Point Mutations in a Minibinder for an HK97 gp10 Family Phage Protein

The target is an HK97 gp10 family phage protein from Pseudomonadota.

Target sequence: MPVAVKLKGVEQEFAKKDRELTKFVNTSMRARAFQALGELKRVTPVDTGRARNSWSISKSGSYFRSSLGGVGSISPELLQPPSSLKIESLYVTNGVNYIDKLNAGSSQQAPSRFIESTVLRYFDIEGLVYLEVT

Starting binder, a minibinder of 86 residues: PVIKIKFAPNEEQKKFFKKIFENRDELVKLLKKTPFSGADKAIAEYMKENFGVSPSFIRRNRLFLKITKEYLLKELKEKIEKEKKQ

Modelled complex:
């Protein structure tokens, strides 16, 4: 199959602008995800503080704090600049073993579905957020 | 259990950004002739008329529209500043 001959200068300019927009989108999405993380820590019911302190954010769904501890709140990969090459997937996770019961309203400190309602305040779109219990 | 909240664009949302990327220069030209207060509507109408993007998709994805608008206005400002230096 022949490859269409391209004007290299034009391709380089389009590629540069695509990278700039991609990075701008990822930067904006990270900022909102961090705001949501902070608010989740604030509204999560407190008994021992374990649930509140078990929120984490990363680019991988396998990065989470459990009842056994382990990892920091912010994955090291998020200390790197936002990608300019692809739209990132961000994950906010909590592995404390009763987190699903808290989100079902088991505590007087927070209503049922407080996680979803909190996250939706920082994202002005439906369908971007997927809650998963594993 | 682990509660996992995923923030990832679906395929329809990715297509929206791709169309914005591919039409960036025309969208900047559109915003140059659009009053500041009408920018959101102008982008939405452009996407509806040229690519059939539904009004309901726009309402459901206002974050992406806001991000797009902010980026395009930044590009417009930079283009105007370049023209003043010539």

No binding was measured here; the structures and every effect on binding are computed by a model.

The first variant carries V2L, in the binder's first strand. Once this mutation is made, the binder is predicted to bind the target as before, so the starting sequence remains the working design. V2 packs against the target's F64 and G95 and shares a backbone hydrogen bond with its T134. L2 keeps only that hydrogen bond, and the neighboring K4 loses its packing on the target's E132. Both side chains are nonpolar, which may be why the swap is tolerated, although the lost contacts alone would not suggest it.

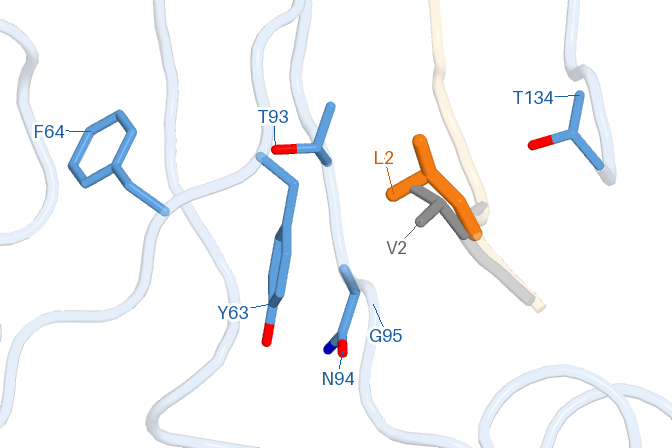
Close-up of V2L, with the old side chain in gray, the new one in orange and target residues Y63, F64, T93, N94, G95 and T134 in blue. In every panel, a dashed line is a polar contact in that particular model; the text counts only contacts that most of the models share.

The next mutation is R60K, in the binder's third helix. It leaves the design, by prediction, an equally good binder, and the working design is unchanged. R60 meets the target through a backbone hydrogen bond with E126. K60 loses that bond and merely sits near the target's E126 and G127, while the binder's F7 gains packing on the target's A33. Lysine keeps the positive charge of arginine, so the side chain's character changes little.

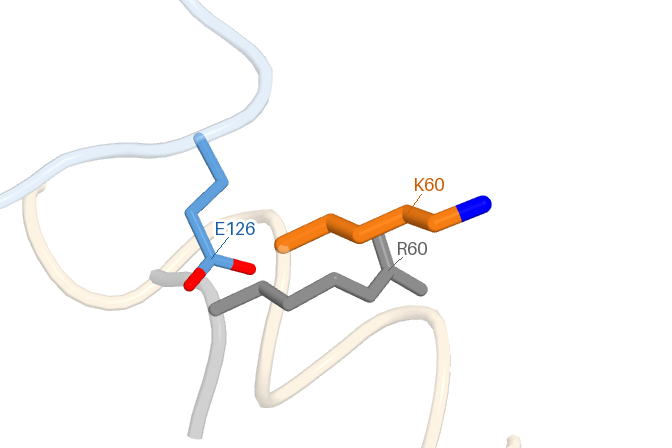
Close-up of R60K, with the target's E126.

P9R alters the loop that follows the first strand. This variant, modelled in complex with the target, is seemingly a weaker binder than the working design, and the mutation is not kept. P9 packs on the target's I87. R9 still does so and adds the target's M29, but the binder's A8 no longer packs on S89. More contact at the mutated position therefore does not bring better predicted binding. A likely reason is that a long, charged side chain is poorly suited to nonpolar neighbors such as I87 and M29.

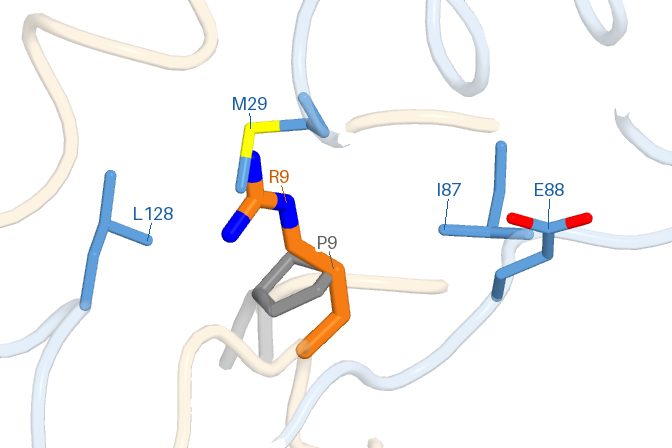
Close-up of P9R, with target residues M29, I87, E88 and L128.

D25N lies in the binder's first helix. Binding to the target under this mutation is predicted to be preserved, so the working design stands. Neither D25 nor N25 makes a steady contact with the target. The mutation removes a negative charge while keeping a side chain of similar size, and at a position that does not touch the target the change seems to matter little.

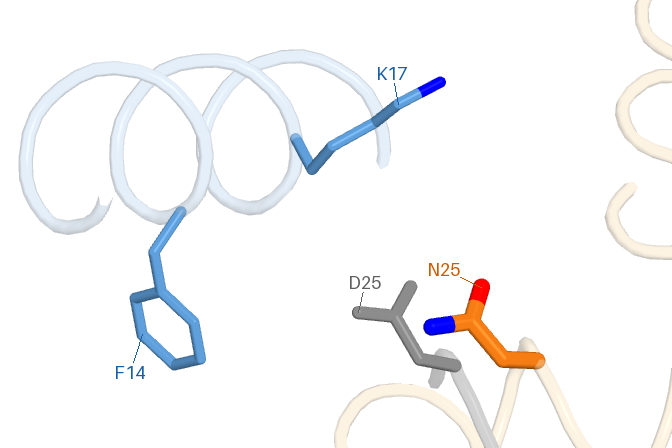
Close-up of D25N, with the nearby target residues F14 and K17.

I3S returns to the first strand. The variant is a predicted drop: it binds the target worse than the working design, and I3 is retained. I3 shares a backbone hydrogen bond with the target's N94 and packs on I99, I115 and L131. S3 keeps the hydrogen bond but, of the three packing partners, only I99. Nearby, the binder's I5 loses the target's W55, while F7 gains A33 and K66 gains R32. The small, polar serine probably cannot replace the nonpolar surface that isoleucine offers here.

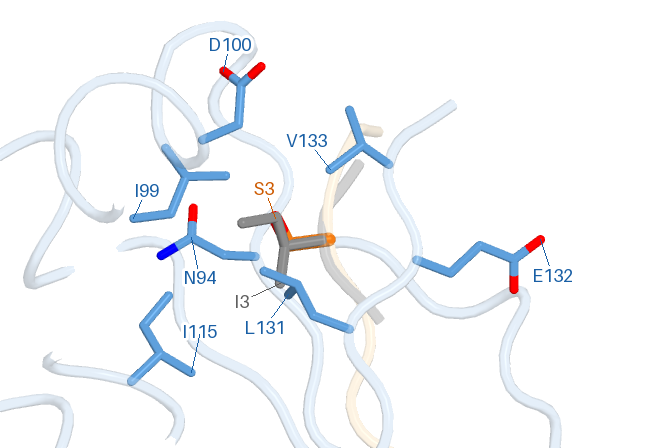
Close-up of I3S, with target residues N94, I99, D100, I115, L131, E132 and V133.

I5E falls two residues further along the same strand. Once it is made, the binder is predicted to bind the target much more loosely, and the working design keeps I5. That isoleucine packs on the target's W55, V92, I115 and V119 and shares a backbone hydrogen bond with V92. For E5 the model settles on no dependable arrangement, so its contacts cannot be compared. The likely difficulty is a negative charge placed among largely nonpolar side chains.

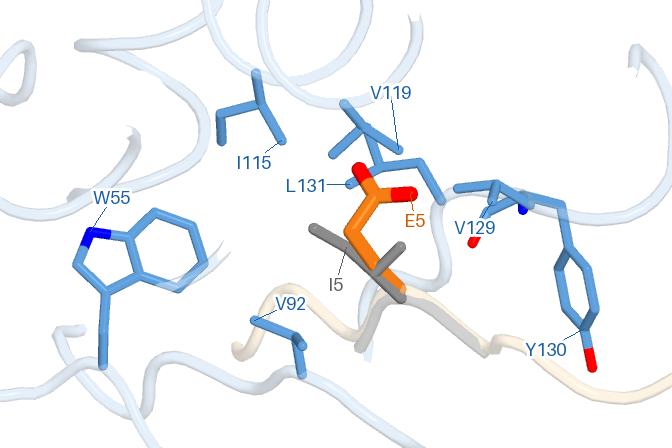
Close-up of I5E, with target residues W55, V92, I115, V119, V129, Y130 and L131.

F21Y is in the first helix. It leaves the design, as far as the model can tell, an equally good binder, and F21 stays in place. F21 packs on the target's D18 and L21; Y21 keeps L21 and loses D18. Elsewhere, the binder's F7 gains the target's A33 and K4 loses E132. Tyrosine retains the aromatic ring and adds a hydroxyl, which makes no listed hydrogen bond to the target, so a neutral result is reasonable.

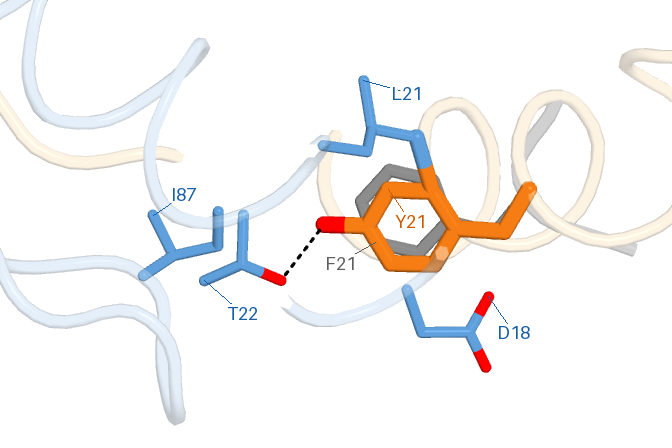
Close-up of F21Y, with target residues D18, L21, T22 and I87.

P1F changes the binder's first residue. The variant, modelled in complex with the target, is seemingly a weaker binder, and the working design keeps P1. P1 packs on the target's N97 and D100. F1 instead forms a backbone hydrogen bond with N94 and packs on I99, N103, I115 and V133. The hydrogen bond to N94 belonged to the binder's I3, which now pairs with V92 and loses its packing on I99. V2 exchanges G95 for T93, and K4 gains S89. The bulky aromatic ring appears to take the place of I3 and disturb the strand's pairing, so its own new contacts come at a price.

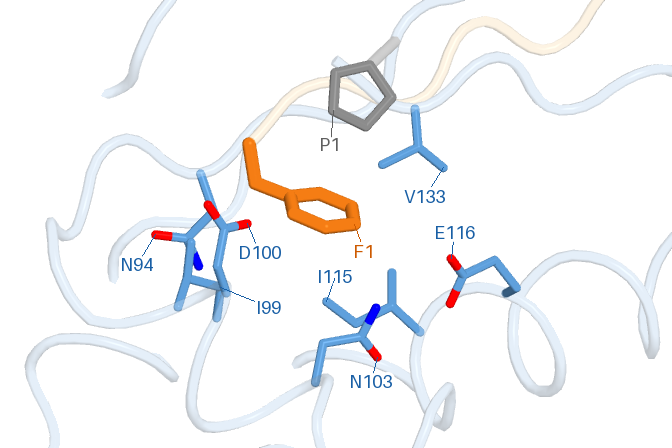
Close-up of P1F, with the old binder laid onto the new pose and target residues N94, I99, D100, N103, I115, E116 and V133.

P9D revisits the loop. Binding to the target under this mutation is predicted to be impaired, and P9 is kept. D9 gives up the target's I87 and packs on S89. The strand suffers as well: V2 loses its backbone hydrogen bond with T134, K4 loses the one with E132, and I5 loses W55. Gains at the target's A33, by the binder's F7, and at M29, by the binder's F64, do not make up for this. As with arginine, a charged side chain replaces a compact nonpolar one, here with the opposite sign.

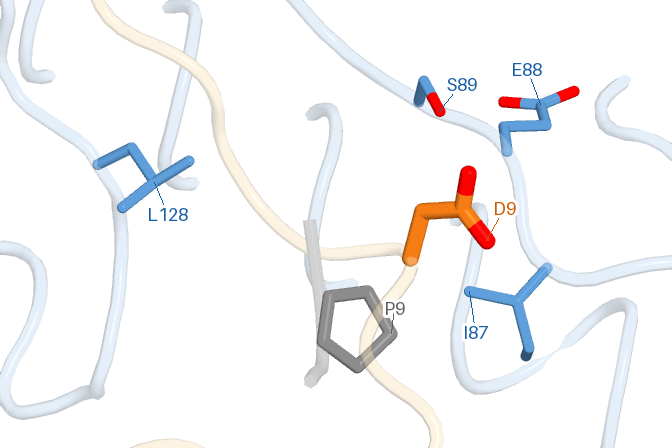
Close-up of P9D, with target residues I87, E88, S89 and L128.

R60T tests the third helix again. The variant shows no gain and no loss in predicted binding, so R60 remains. T60 no longer makes the backbone hydrogen bond with the target's E126 and only approaches that residue, while the binder's F7 gains A33. Lysine at this position was neutral too. Since threonine is uncharged, a positive side chain at position 60 seems unnecessary in this version of the design.

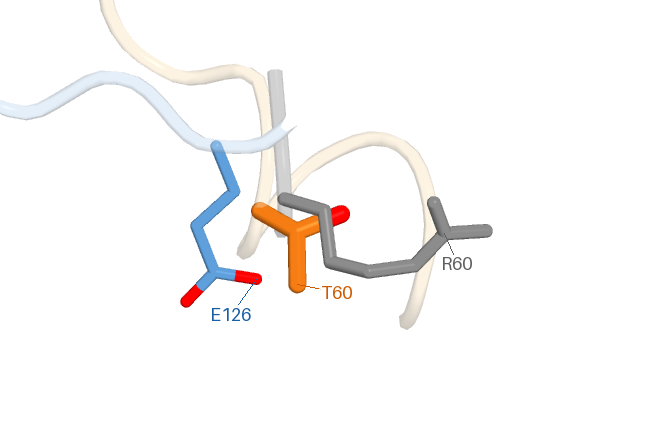
Close-up of R60T, with the target's E126.

K4N is in the middle of the first strand. Once it is made, the binder is predicted to bind the target more tightly, and N4 is carried into the working design. K4 packs on the target's G61, Y91, T93 and E132, with both a salt bridge and a backbone hydrogen bond to E132. N4 gives up E132 but keeps its packing on Y91 and T93, and its side chain hydrogen-bonds to the backbone of G61 and to T93. The binder's F7 gains I125, while I5 loses V92. Asparagine's short, polar side chain probably suits these hydrogen-bonding partners better than a long lysine, enough to outweigh the lost salt bridge.

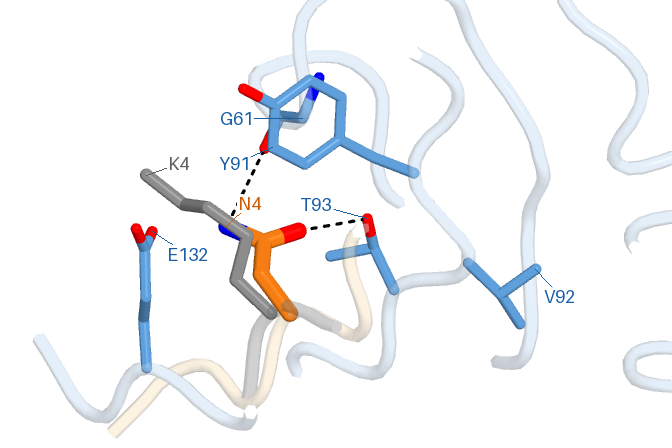
Close-up of K4N, with target residues G61, Y91, V92, T93 and E132.

L63I, in the third helix, is now made on the design carrying N4. It leaves a stronger binder, by prediction, and I63 joins the working design. L63 packs on the target's M29 and R32; I63 packs on A31 and R32. Around it, the binder's P9 gains M29 and F17 gains F24, while A8 loses S89 and F21 loses F14 and D18. E12 also comes close to the target's D124, a pairing of like charges. Leucine and isoleucine are equally nonpolar and nearly equal in size, so the difference probably lies in their shape and in the small rearrangement that follows.

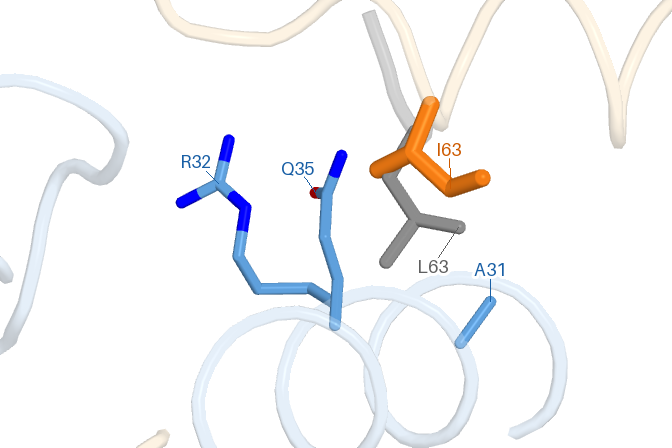
Close-up of L63I, with the old binder laid onto the new pose and target residues A31, R32 and Q35.

P9E places a third charged residue in the loop. The variant, modelled in complex with the target, is seemingly a far weaker binder than the working design, which keeps P9. P9 now packs on the target's M29 and I87, and E9 retains only I87. The binder's F17 loses F24 and S28. Gains by I5 at I115, F21 at D18 and I63 at F123 do not compensate, nor does the separation of E12 from D124. Once more, a charge replaces a nonpolar residue beside nonpolar neighbors.

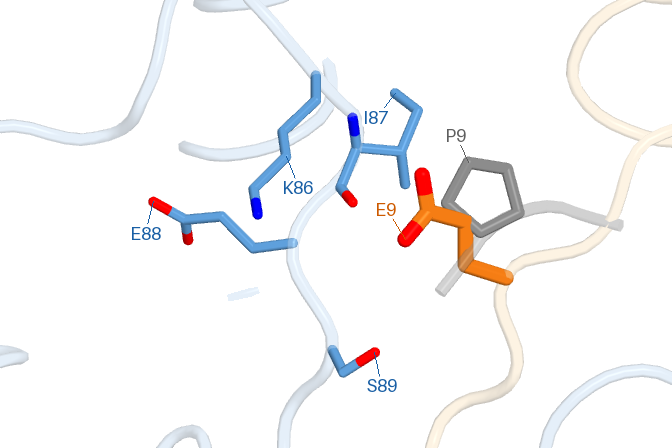
Close-up of P9E, with the old binder laid onto the new pose and target residues K86, I87, E88 and S89.

A8P affects the residue just before P9. Binding to the target under this mutation is predicted to be badly impaired, and A8 is kept. A8 itself only grazes the target's M29 and E126, and P8 has no steady contact at all. The larger changes lie nearby: P9 loses M29 and F17 loses F24, although F21 gains F14 and D18, and R62 gains D124. Proline restricts the backbone, which probably disturbs how the neighboring residues are placed.

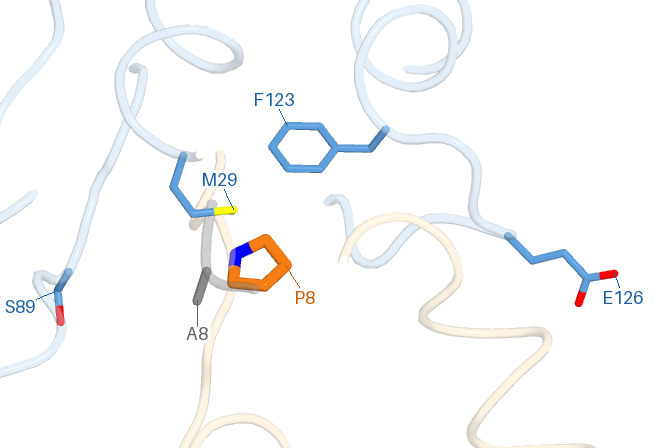
Close-up of A8P, with target residues M29, S89, F123 and E126.

Y71F removes a hydroxyl in the third helix. The variant brings neither gain nor loss in predicted binding, so Y71 stays. Both Y71 and F71 pack on the target's F24. In this version of the design the tyrosine hydroxyl has no listed hydrogen bond to the target, so the aromatic ring appears to be the part that counts.

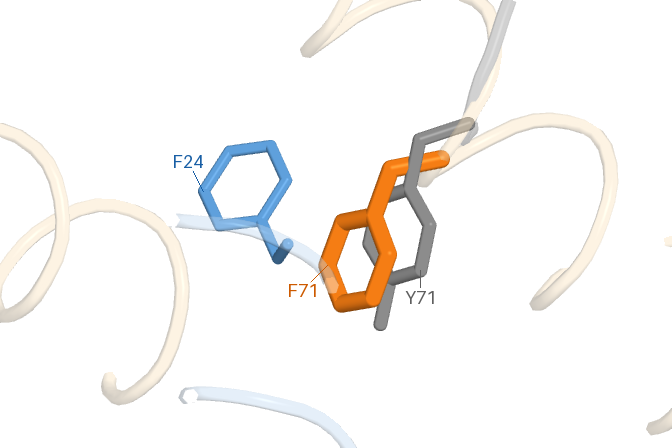
Close-up of Y71F, with the target's F24.

F21V returns to the first helix. Once it is made, the binder is predicted to bind the target more tightly, and V21 is carried forward. F21 packs on the target's K17, E20 and L21; V21 packs on E20, L21 and F24. The binder's K18 gains L21, and Y71 now packs on E20 and hydrogen-bonds to it. Valine's smaller nonpolar side chain probably leaves more room for these neighbors, whereas tyrosine, tried earlier, kept the bulk of the ring.

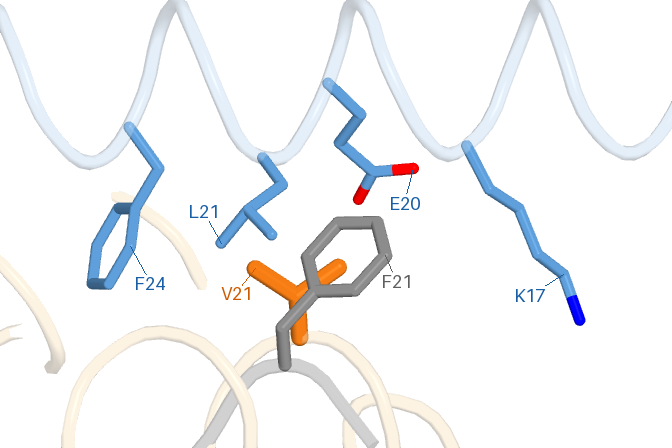
Close-up of F21V, with target residues K17, E20, L21 and F24.

F7M is at the end of the first strand. It leaves a much weaker binder, by prediction, and the working design keeps F7. F7 packs on the target's R32, A33, A36, V92 and I125 and shares a backbone hydrogen bond with L90. M7 keeps the hydrogen bond, A33 and V92, and adds packing on L90 and F123, but loses R32, A36 and I125. P9 also loses M29, and F17 trades F24 and S28 for L21. Methionine is nonpolar too, so the broad, rigid aromatic ring is probably what is missed.

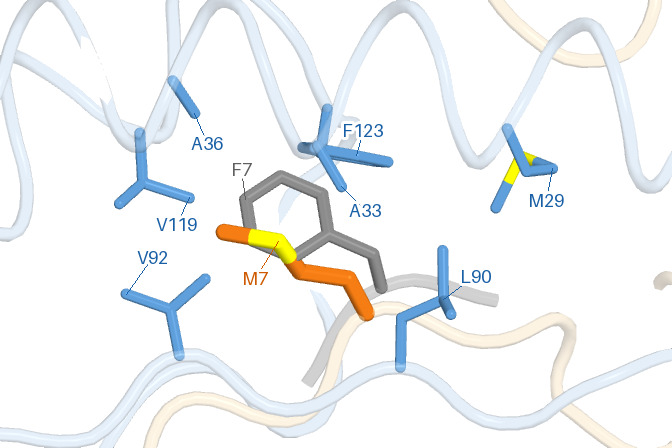
Close-up of F7M, with target residues M29, A33, A36, L90, V92, V119 and F123.

K18Y changes a first-helix residue that packs on the target's L21. The variant, modelled in complex with the target, is seemingly a far weaker binder, and K18 is retained. The whole pose shifts, leaving Y18 only near the target's K86 and I87. N4 loses Y91, and F7 loses R32 and A36. New contacts, including a salt bridge from K6 to E132 and a hydrogen bond from Q13 to the backbone of G127, do not offset this. A bulky aromatic ring probably does not fit where the slender lysine chain did.

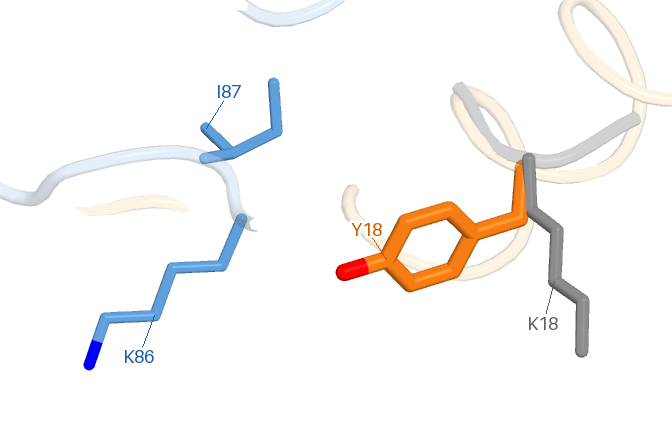
Close-up of K18Y, with the old binder laid onto the new pose and target residues K86 and I87.

The best design overall is therefore the one carrying K4N, L63I and F21V, and it is predicted to bind the target far better than the starting binder does.

Final design: PVINIKFAPNEEQKKFFKKIVENRDELVKLLKKTPFSGADKAIAEYMKENFGVSPSFIRRNRIFLKITKEYLLKELKEKIEKEKKQ

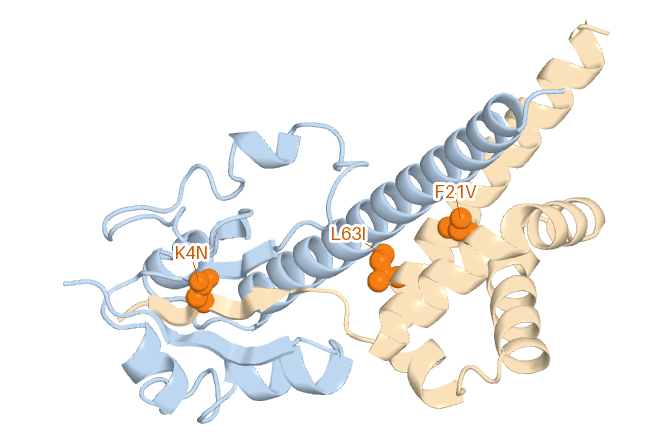
The whole final complex, with the target in pale blue, the binder in pale orange and the side chains that differ from the start as orange spheres.

What this target wants from a binder, as far as the predictions go, is first of all a strand that pairs with its own strand around L90 to N94. Along the binder's strand, positions 3 and 5 favor nonpolar side chains: serine at 3 costs binding, and glutamate at 5 costs far more. Position 7 favors the aromatic ring of phenylalanine, which methionine does not replace. Position 4, between them, favors a short polar side chain that can hydrogen-bond to G61 and T93.

The ends of the strand need restraint. At position 1, a large aromatic residue disturbs the pairing. In the loop, position 8 favors alanine over proline, while position 9 favors proline over any of the three charged residues tried, whichever the sign.

The helices cover the target's helical surface around E20 to Q35. Position 21 favors compact, nonpolar valine against L21 and F24, position 63 favors isoleucine against A31 and R32, and position 18 favors lysine over tyrosine.

Positions 2, 25, 60 and 71 tolerate the few changes tried, but those tests came before the final design took shape. In it, R60 forms a salt bridge with the target's D124 and Y71 a hydrogen bond with E20, so their tolerance may no longer hold. The binder's E75 still lies close to the target's E20, a pairing of like charges that no variant examines.

The predictions favor keeping charge away from the nonpolar contacts, keeping bulk away from tight positions, and judging a mutation by what its neighbors lose as well as by what it gains.